The target is a nitroreductase family deazaflavin-dependent oxidoreductase from Actinomycetota.

Target sequence: MNDQELDREEFCYVTTVGRRTGKPHTIEIWFAAHNNTLYILAGGGERADFVQNIVADPSAVVKIGEHAYRGVGRMVTEPDEAAIARVLIPTKYAHREDGLEEWAQTALPVAIDIKSQ

Starting minibinder sequence: MTLKEKREKKIEEGFEEVRKKFGLSDKDFKSLKRRVRGQSPGDIEDDPDEKSDEDFKEKYEFFLEELRKIAKRIKRARQ

Predicted complex (target, then binder):
Amino acid sequence: MNDQELDREEFCYVTTVGRRTGKPHTIEIWFAAHNNTLYILAGGGERADFVQNIVADPSAVVKIGEHAYRGVGRMVTEPDEAAIARVLIPTKYAHREDGLEEWAQTALPVAIDIKSQ
Amino acid sequence: MTLKEKREKKIEEGFEEVRKKFGLSDKDFKSLKRRVRGQSPGDIEDDPDEKSDEDFKEKYEFFLEELRKIAKRIKRARQ
Repeated sequence: MNDQELDREEFCYVTTVGRRTGKPHTIEIWFAAHNNTLYILAGGGERADFVQNIVADPSAVVKIGEHAYRGVGRMVTEPDEAAIARVLIPTKYAHREDGLEEWAQTALPVAIDIKSQ
Repeated sequence: MTLKEKREKKIEEGFEEVRKKFGLSDKDFKSLKRRVRGQSPGDIEDDPDEKSDEDFKEKYEFFLEELRKIAKRIKRARQ
């Protein structure tokens, strides 16, 4: 359940509430764990459906490996917190790709605060 | 061809347009797709059959511009 255990997984599966239908909307996406918060850098930007769903209803469920966590999604607006996300994601995935640091400066940071189980 | 299939085809055409425009290698094209994984307008929807044609068009054009920005950065990193 700690950050290192969560970060062993390449992807998380984030389920948000569909803003028009109320139906579940699930995506597979890169993430990094930090002190019960999951950070995501959204390369598709502010109009991605999962981003708009979080803005409309912050309720989320995140599956990591075999575990599911209830969470509260939010846009990361504080510069210091955004800087954490923009460091953590490139660091976690450096072994798979290069050039992530520049992308991380422009990708949209999203956070999901998860509850301890 | 269903509406969902037509929209999925349109999205793939958008990816290929960007790939060709920026001359992306196979590696860089896969990287582009990973950076927007789960975020294309035709991927996973509240209900893709309920998205109006106008809503899809707006999201598609926005999505293409985000792809171009990412592709440009990928190419810059290779220089």

All structures and outcomes here come from computing and comparing predicted complexes, not from measurement.

## Variant 1

Q: The binder's Arg34 packs against target Trp30 and pairs with Glu97, Arg37 meets target Phe11 and Glu28, and Arg78 pairs with target Asp98. Predicted gain, loss or no change from Arg34 to Ala, Arg37 to Phe and Arg78 to Tyr?

A: A large loss. The binder can no longer be placed reliably. Each substitution removes a salt bridge to an acidic target residue, a plausible shared cause.

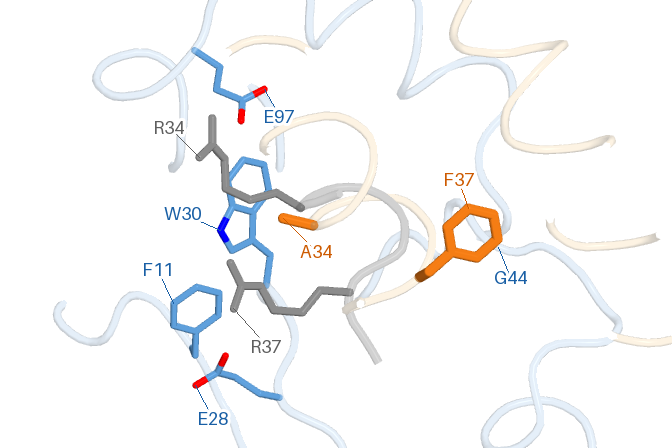
Arg34 to Ala and Arg37 to Phe, laid onto the earlier pose near target Phe11, Glu28, Trp30 and Glu97, with old side chains gray, new ones orange and target residues blue. These views use one predicted model apiece and draw its polar contacts as dashes; a bond that most other predictions lack is treated as absent in the text.

## Variant 2

Q: In binder helix 2, Val36 touches target Gly43, while Gln39 hydrogen-bonds to the backbone of target Gly43 and Gly44. With Val36 to Asn and Gln39 to Ala, would you expect a stronger or weaker binder?

A: Weaker, by prediction. Asn36 has no lasting contact, and Ala39 only grazes those glycines. Losing glutamine's reach and hydrogen-bonding amide may contribute.

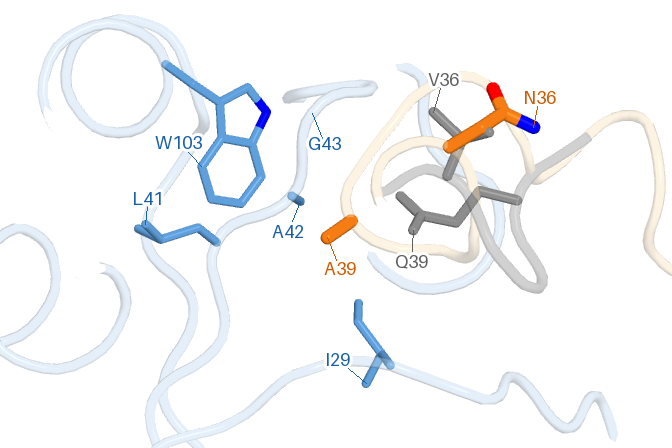
Gln39 to Ala and Val36 to Asn near target Ala42, Gly43 and Trp103, with the old binder laid onto the new pose.

## Variant 3

Q: Binder Arg34 contacts target Trp30 and Glu97. In the binder's loop, Asp46 grazes target His25 and Lys51 pairs with target Asp49. If only predicted improvements count, does Arg34 to Lys with Asp46 to Phe and Lys51 to Pro qualify?

A: It doesn't; predicted binding falls sharply, and no dependable pose emerges. Lysine may be a poor stand-in for arginine despite its charge, or the loop may not tolerate its new residues.

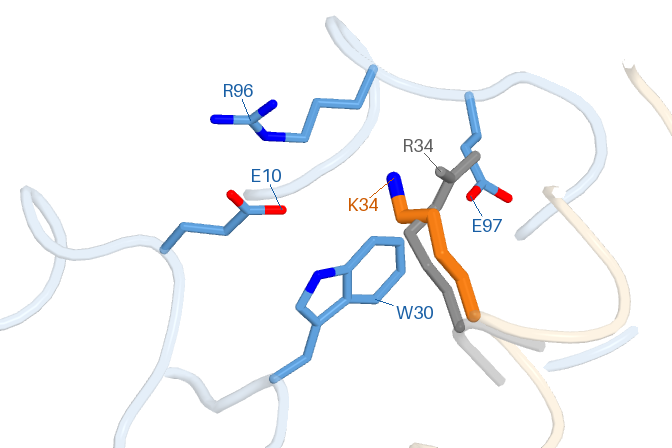
Arg34 to Lys, laid onto the earlier pose near target Trp30, Arg96 and Glu97.

## Variant 4

Q: Binder Lys21, in helix 1, has no stable target contact, and Glu66, in helix 3, skims target Gly43 through Gly45. Is the variant with Lys21 to Glu and Glu66 to Gln predicted to be the better binder?

A: Yes, predicted better, and it becomes the running best. Gln66 rests against target Gly44 and Glu21 has no partner, while binder Asp47 loses its salt bridge to target Lys23. A neutral amide may suit the glycine-rich loop better than a charge does.

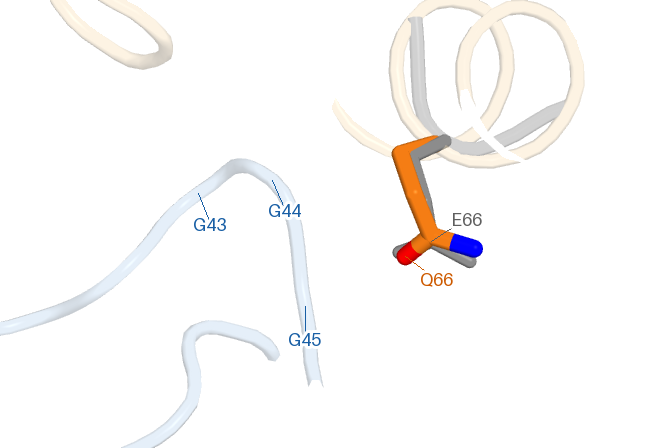
Glu66 to Gln beside target Gly43, Gly44 and Gly45.

## Variant 5

Q: In binder helix 3, Phe62 lies against target Gly45, Glu46 and Arg47, and Ala77 brushes target Gly99. After Phe62 to Leu and Ala77 to Ile, how well is it expected to bind?

A: Probably far less well than the running best. Its placement becomes uncertain. Leucine may miss the ring's broad packing surface, or isoleucine may crowd the target.

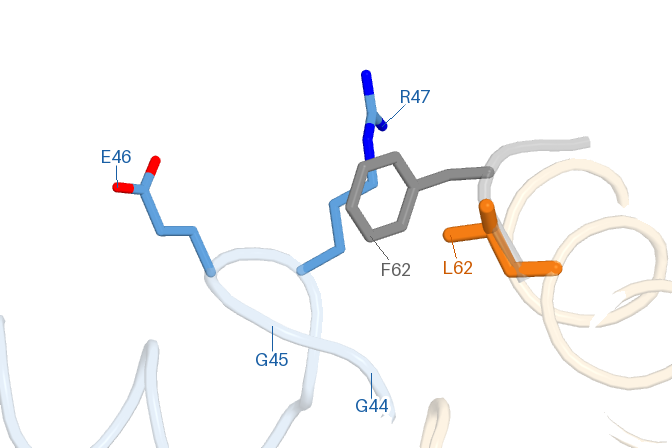
Phe62 to Leu near target Gly45, Glu46 and Arg47.

## Variant 6

Q: Binder Glu17 (helix 1) and Asp55 (helix 3) lack steady target partners, and Asp46 now grazes target Lys23. Predicted gain, loss or no change from Glu17 to Lys, Asp46 to Ser and Asp55 to Glu?

A: A gain, and all three carry forward. Ser46 hydrogen-bonds to target Thr26's backbone, Glu55 pairs with target Arg20, and Lys17 stays unengaged. The pose shifts: binder Arg35 leaves target Gly43 and Trp103 for Asp98's backbone, and binder Gly38 bonds backbone to backbone with target Trp30. Glutamate's longer reach and the new seating may both help.

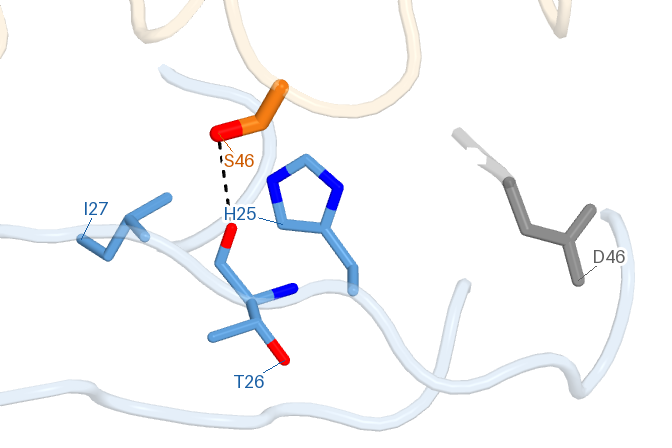
Asp46 to Ser near target His25, Thr26 and Ile27, with the old binder laid onto the new pose.

## Variant 7

Q: In the binder's loop, Gly42 skims target Gly44 and Glu45 has no regular partner. With Gly42 to Ser and Glu45 to Phe, would you expect a stronger or weaker binder?

A: Stronger, by prediction, making this the running best. Neither new residue holds a target contact, but binder Ser40 and Gln66 gain hydrogen bonds to the backbone of target Gly44 and Gly43, respectively, while binder Asp43 and Ser46 lose hydrogen bonds. The benefit may come indirectly, through loop shape.

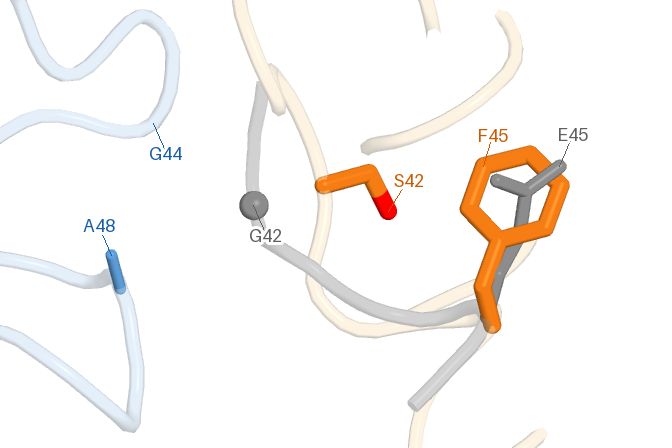
Gly42 to Ser and Glu45 to Phe near target Gly44 and Ala48.

## Variant 8

Q: Binder Lys30 (helix 2) and Pro48 (loop) make no sustained target contact. Does Lys30 to Glu with Pro48 to Val qualify as a predicted improvement?

A: It doesn't; predicted binding goes down. Neither replacement engages the target. Binder Arg78 gains a salt bridge to target Asp98, but Arg34 loses one to target Glu10, and Gln66 loses its bond to target Gly43. Proline's rigidity may have supported the loop.

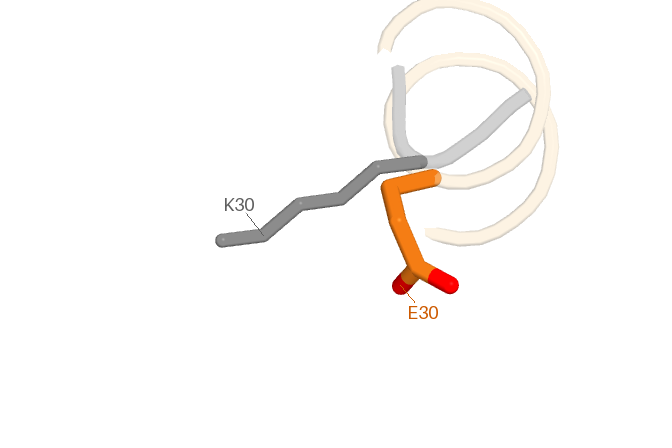
Lys30 to Glu, with no target residue close enough to draw.

## Variant 9

Q: Binder Glu8 (helix 1) and Lys51 (loop) have no steady target partners in the running best. Is the variant with Glu8 to Met and Lys51 to Phe predicted to bind better?

A: No, predicted far worse. Both positions remain unengaged, so the contacts do not explain the drop.

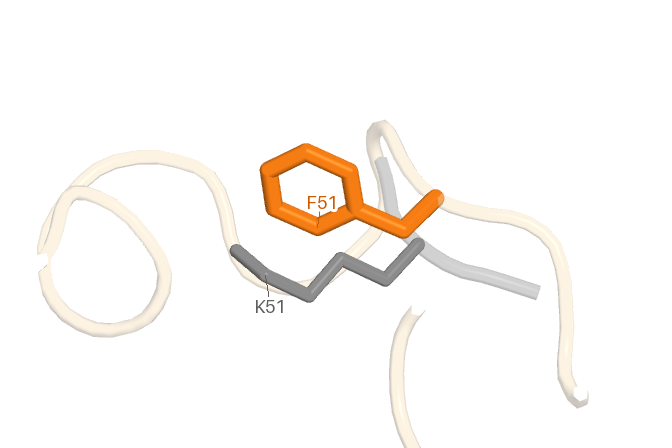
Lys51 to Phe, with no target residue near enough to show.

## Variant 10

Q: Binder Ser31, in helix 2, hydrogen-bonds to target Glu97, Arg37 meets target Phe11 and Glu28, and Phe62 leans on target Arg47. After Ser31 to Asn, Arg37 to Ile and Phe62 to Trp, how well is it expected to bind?

A: Probably much less well than before. In a shifted pose, Asn31 hardly reaches target Glu97 and Ile37 loses contact, although Trp62 adds packing on target Gly44. The lost polar contacts may outweigh that addition.

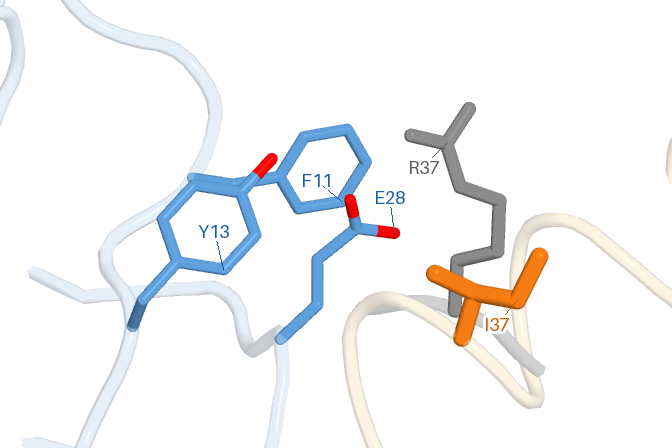
Arg37 to Ile near target Phe11, Tyr13 and Glu28.

## Variant 11

Q: Binder Gly38, in helix 2, shares a backbone hydrogen bond with target Trp30, and Pro41, in the loop, brushes target Gly43 and Gly44. Predicted gain, loss or no change from Gly38 to Tyr and Pro41 to Ala?

A: A large loss. Tyr38 packs against target Phe11, Glu28 and Trp30, and Ala41 against target Phe50, but the backbone bond disappears. Glycine's small size probably permits a close approach that extra packing cannot replace.

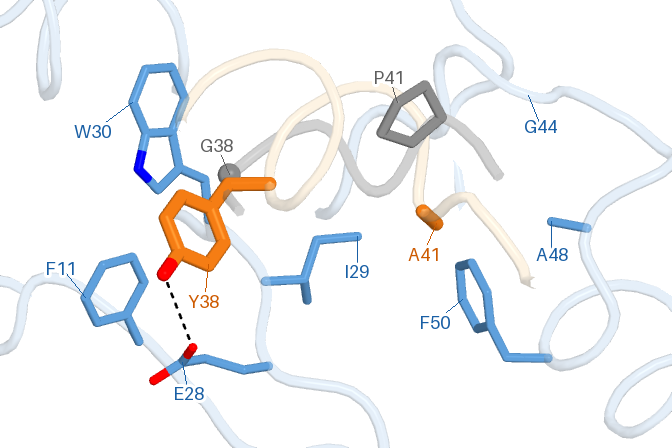
Gly38 to Tyr and Pro41 to Ala near target Phe11, Glu28, Trp30 and Phe50.

## Variant 12

Q: Binder Ser31 and Arg35 both engage target Glu97, and Arg35 also bonds to target Asp98's backbone. With Ser31 to Thr and Arg35 to Lys, would you expect a stronger or weaker binder?

A: Much weaker, by prediction. Lys35 pairs with both acids and keeps the backbone bond, but Thr31 loses contact and the pose shifts. This patch seems to need particular side-chain shapes as well as positive charge.

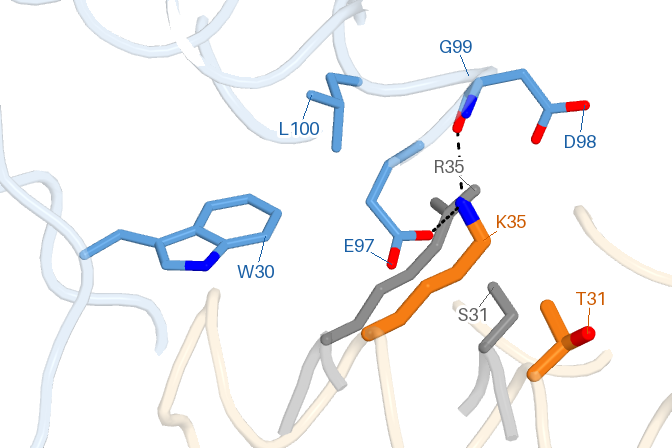
Arg35 to Lys and Ser31 to Thr near target Trp30, Glu97 and Asp98.

## Variant 13

Q: Binder Arg34 forms salt bridges with target Glu10 and Glu97, loop residue Asp47 grazes target His25, and Phe62 rests on target Arg47. Does Arg34 to Glu with Asp47 to Glu and Phe62 to Tyr qualify as a predicted improvement?

A: It doesn't; predicted binding drops steeply, leaving no trustworthy pose. Repulsion between Glu34 and the target's acids is a likely contributor, though it is not tested alone.

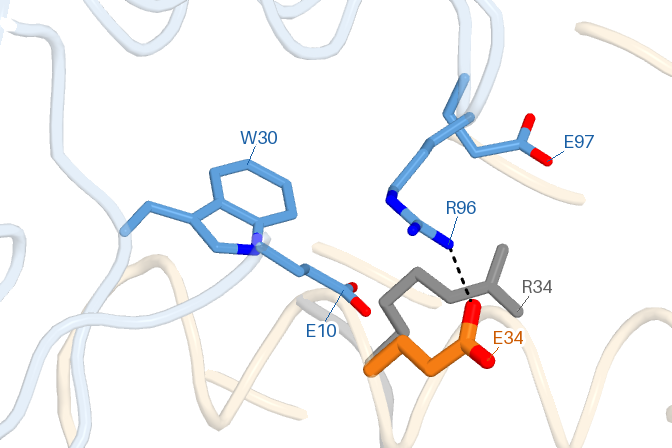
Arg34 to Glu near target Glu10, Trp30, Arg96 and Glu97.

## Variant 14

Q: Binder Arg37 touches target Phe11 and pairs with Glu28, Phe62 touches target Arg47, and loop residue Glu50 has no steady partner. Is the variant with Arg37 to Met, Glu50 to Ala and Phe62 to Leu predicted to bind better?

A: No, predicted far worse. Met37 and Leu62 keep the same packing partners and Ala50 stays free, but the salt bridge to target Glu28 is gone, as is binder Gln39's hydrogen bond to target Trp103. Packing alone may be insufficient at position 37.

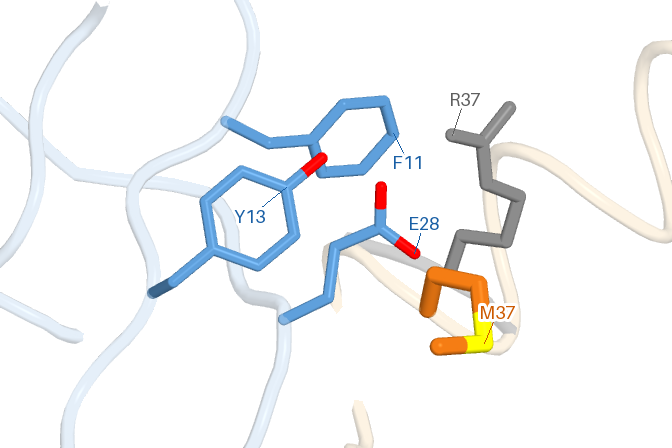
Arg37 to Met near target Phe11, Tyr13 and Glu28.

## Variant 15

Q: In binder helix 3, Phe62 lies on target Arg47 and Arg73 on target Trp103. After Phe62 to Trp and Arg73 to Met, how well is it expected to bind?

A: Probably far less well than before. Trp62 adds contact with target Gly44, and Met73 with target Glu102 and Thr106. However, the pose shifts and binder Arg34 loses target Glu10, so the local packing may come at a cost elsewhere.

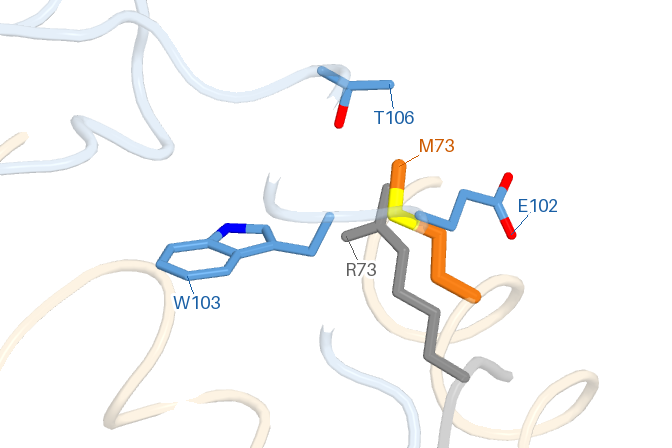
Arg73 to Met near target Glu102, Trp103 and Thr106.

## Variant 16

Q: Binder Arg37 meets target Phe11 and Glu28, Gly38 bonds to target Trp30, and loop residue Asp43 sits against target Ala48 and Asp49. Predicted gain, loss or no change from Arg37 to Ser, Gly38 to Arg and Asp43 to Asn?

A: A large loss. The pose moves, Ser37 disengages, and Arg38 touches target Trp30 without the backbone bond. Asn43 bonds to target Asp49's backbone and touches Phe50. Removing a like-charge pairing there apparently cannot offset the losses in helix 2.

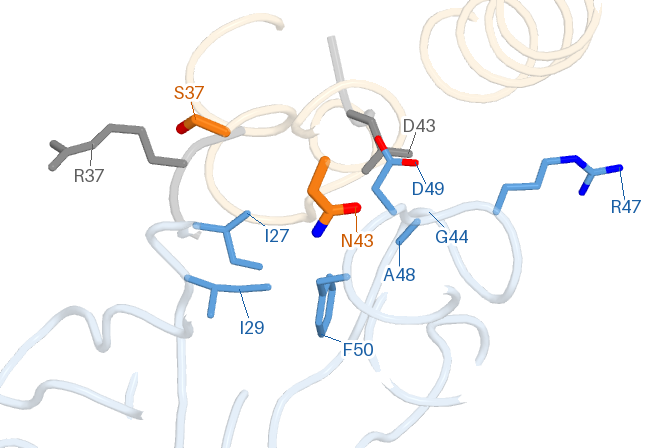
Asp43 to Asn and Arg37 to Ser, shown with target Ala48, Asp49 and Phe50.

## Variant 17

Q: Binder Lys30 and Lys51 lack steady target partners, and Glu58, in helix 3, just reaches target Arg47. With Lys30 to Glu, Lys51 to Phe and Glu58 to Asp, would you expect a stronger or weaker binder?

A: Stronger, by prediction, and all three enter the running best. Asp58 forms a salt bridge with target Arg47, and binder Asp43 gains contacts with target His25, Ile27 and Asp49. Glu30 and Phe51 stay unengaged and each appeared in a losing variant, so a better-placed acid at 58 is the likeliest explanation, though an unproven one.

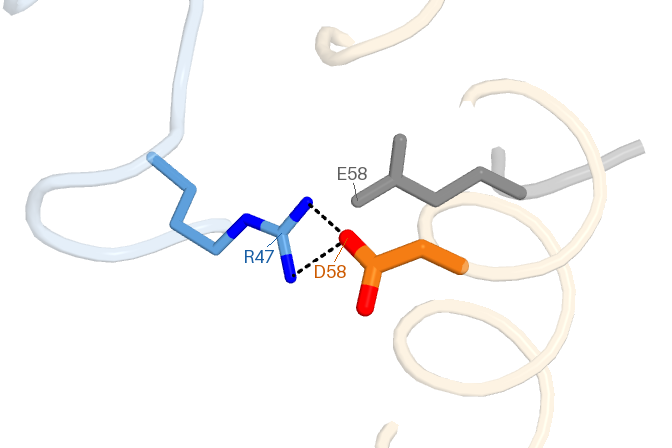
Glu58 to Asp beside target Arg47.

## Variant 18

Q: Binder Pro48 has no lasting target contact, and Phe62 now packs against target Gly44 and Arg47. Does Pro48 to Val with Phe62 to Trp qualify as a predicted improvement?

A: It doesn't; predicted binding falls sharply. Trp62 keeps the same partners and Val48 has none, but binder Asp43 and Phe45 lose hydrogen bonds to the target. A larger ring or a looser loop may disturb that network.

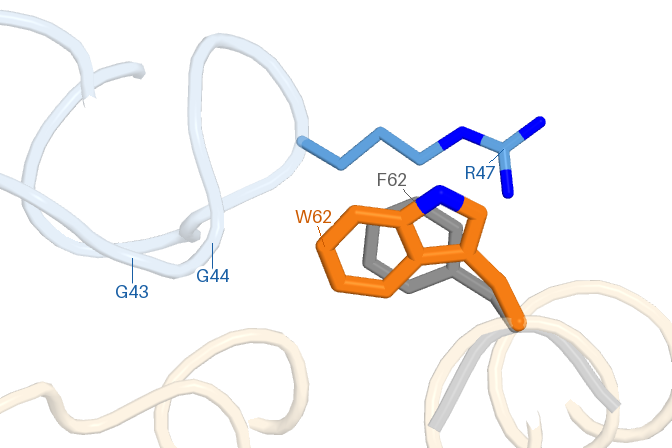
Phe62 to Trp near target Gly43, Gly44 and Arg47.

## The overall best

Variant 17 is the overall best, predicted to bind far better than the start. It accumulates the substitutions of variants 4, 6, 7 and 17.

Final sequence: MTLKEKREKKIEEGFEKVRKEFGLSDKDFESLKRRVRGQSPSDIFSDPDEFSDEEFKDKYEFFLEQLRKIAKRIKRARQ

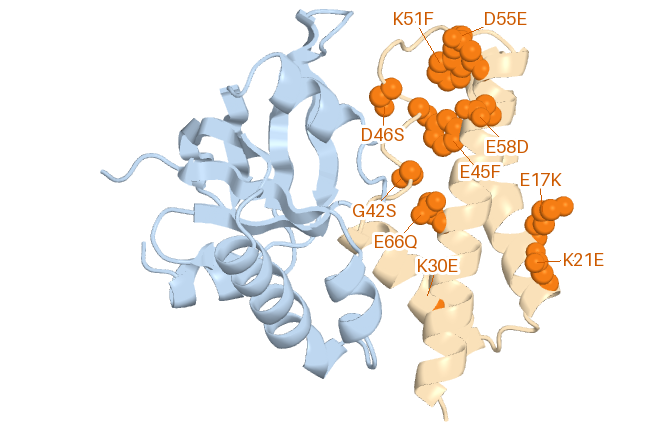
The final complex, with the target pale blue, the binder pale orange and side chains that differ from the start as orange spheres.

## What this target wants

The predictions favor arginines on binder helix 2 facing the target's acids: Arg34 and Arg35 at target Glu97, and Arg37 at target Glu28 and Phe11. Alongside them, they favor a small hydroxyl at Ser31, glycine at 38 for the backbone bond to target Trp30, and the long amide of Gln39, which reaches target Trp103.

In the binder's loop, the favored design hydrogen-bonds to target Asp49 through Asp43, Phe45 and Ser46, and keeps Pro48. On helix 3, it meets target Arg47 with a short acid at 58 and a phenyl ring at 62, and has a neutral amide at 66. Binder Arg73 rests on target Trp103, and Arg76 pairs with target Glu102.

The predictions disfavor every variant that replaces binder Arg34, Arg37, Gly38 or Phe62, even when the replacement is similar or adds packing. Since substitutions always come in groups, these are patterns rather than isolated effects, but they argue against trading salt bridges and backbone hydrogen bonds for bulk.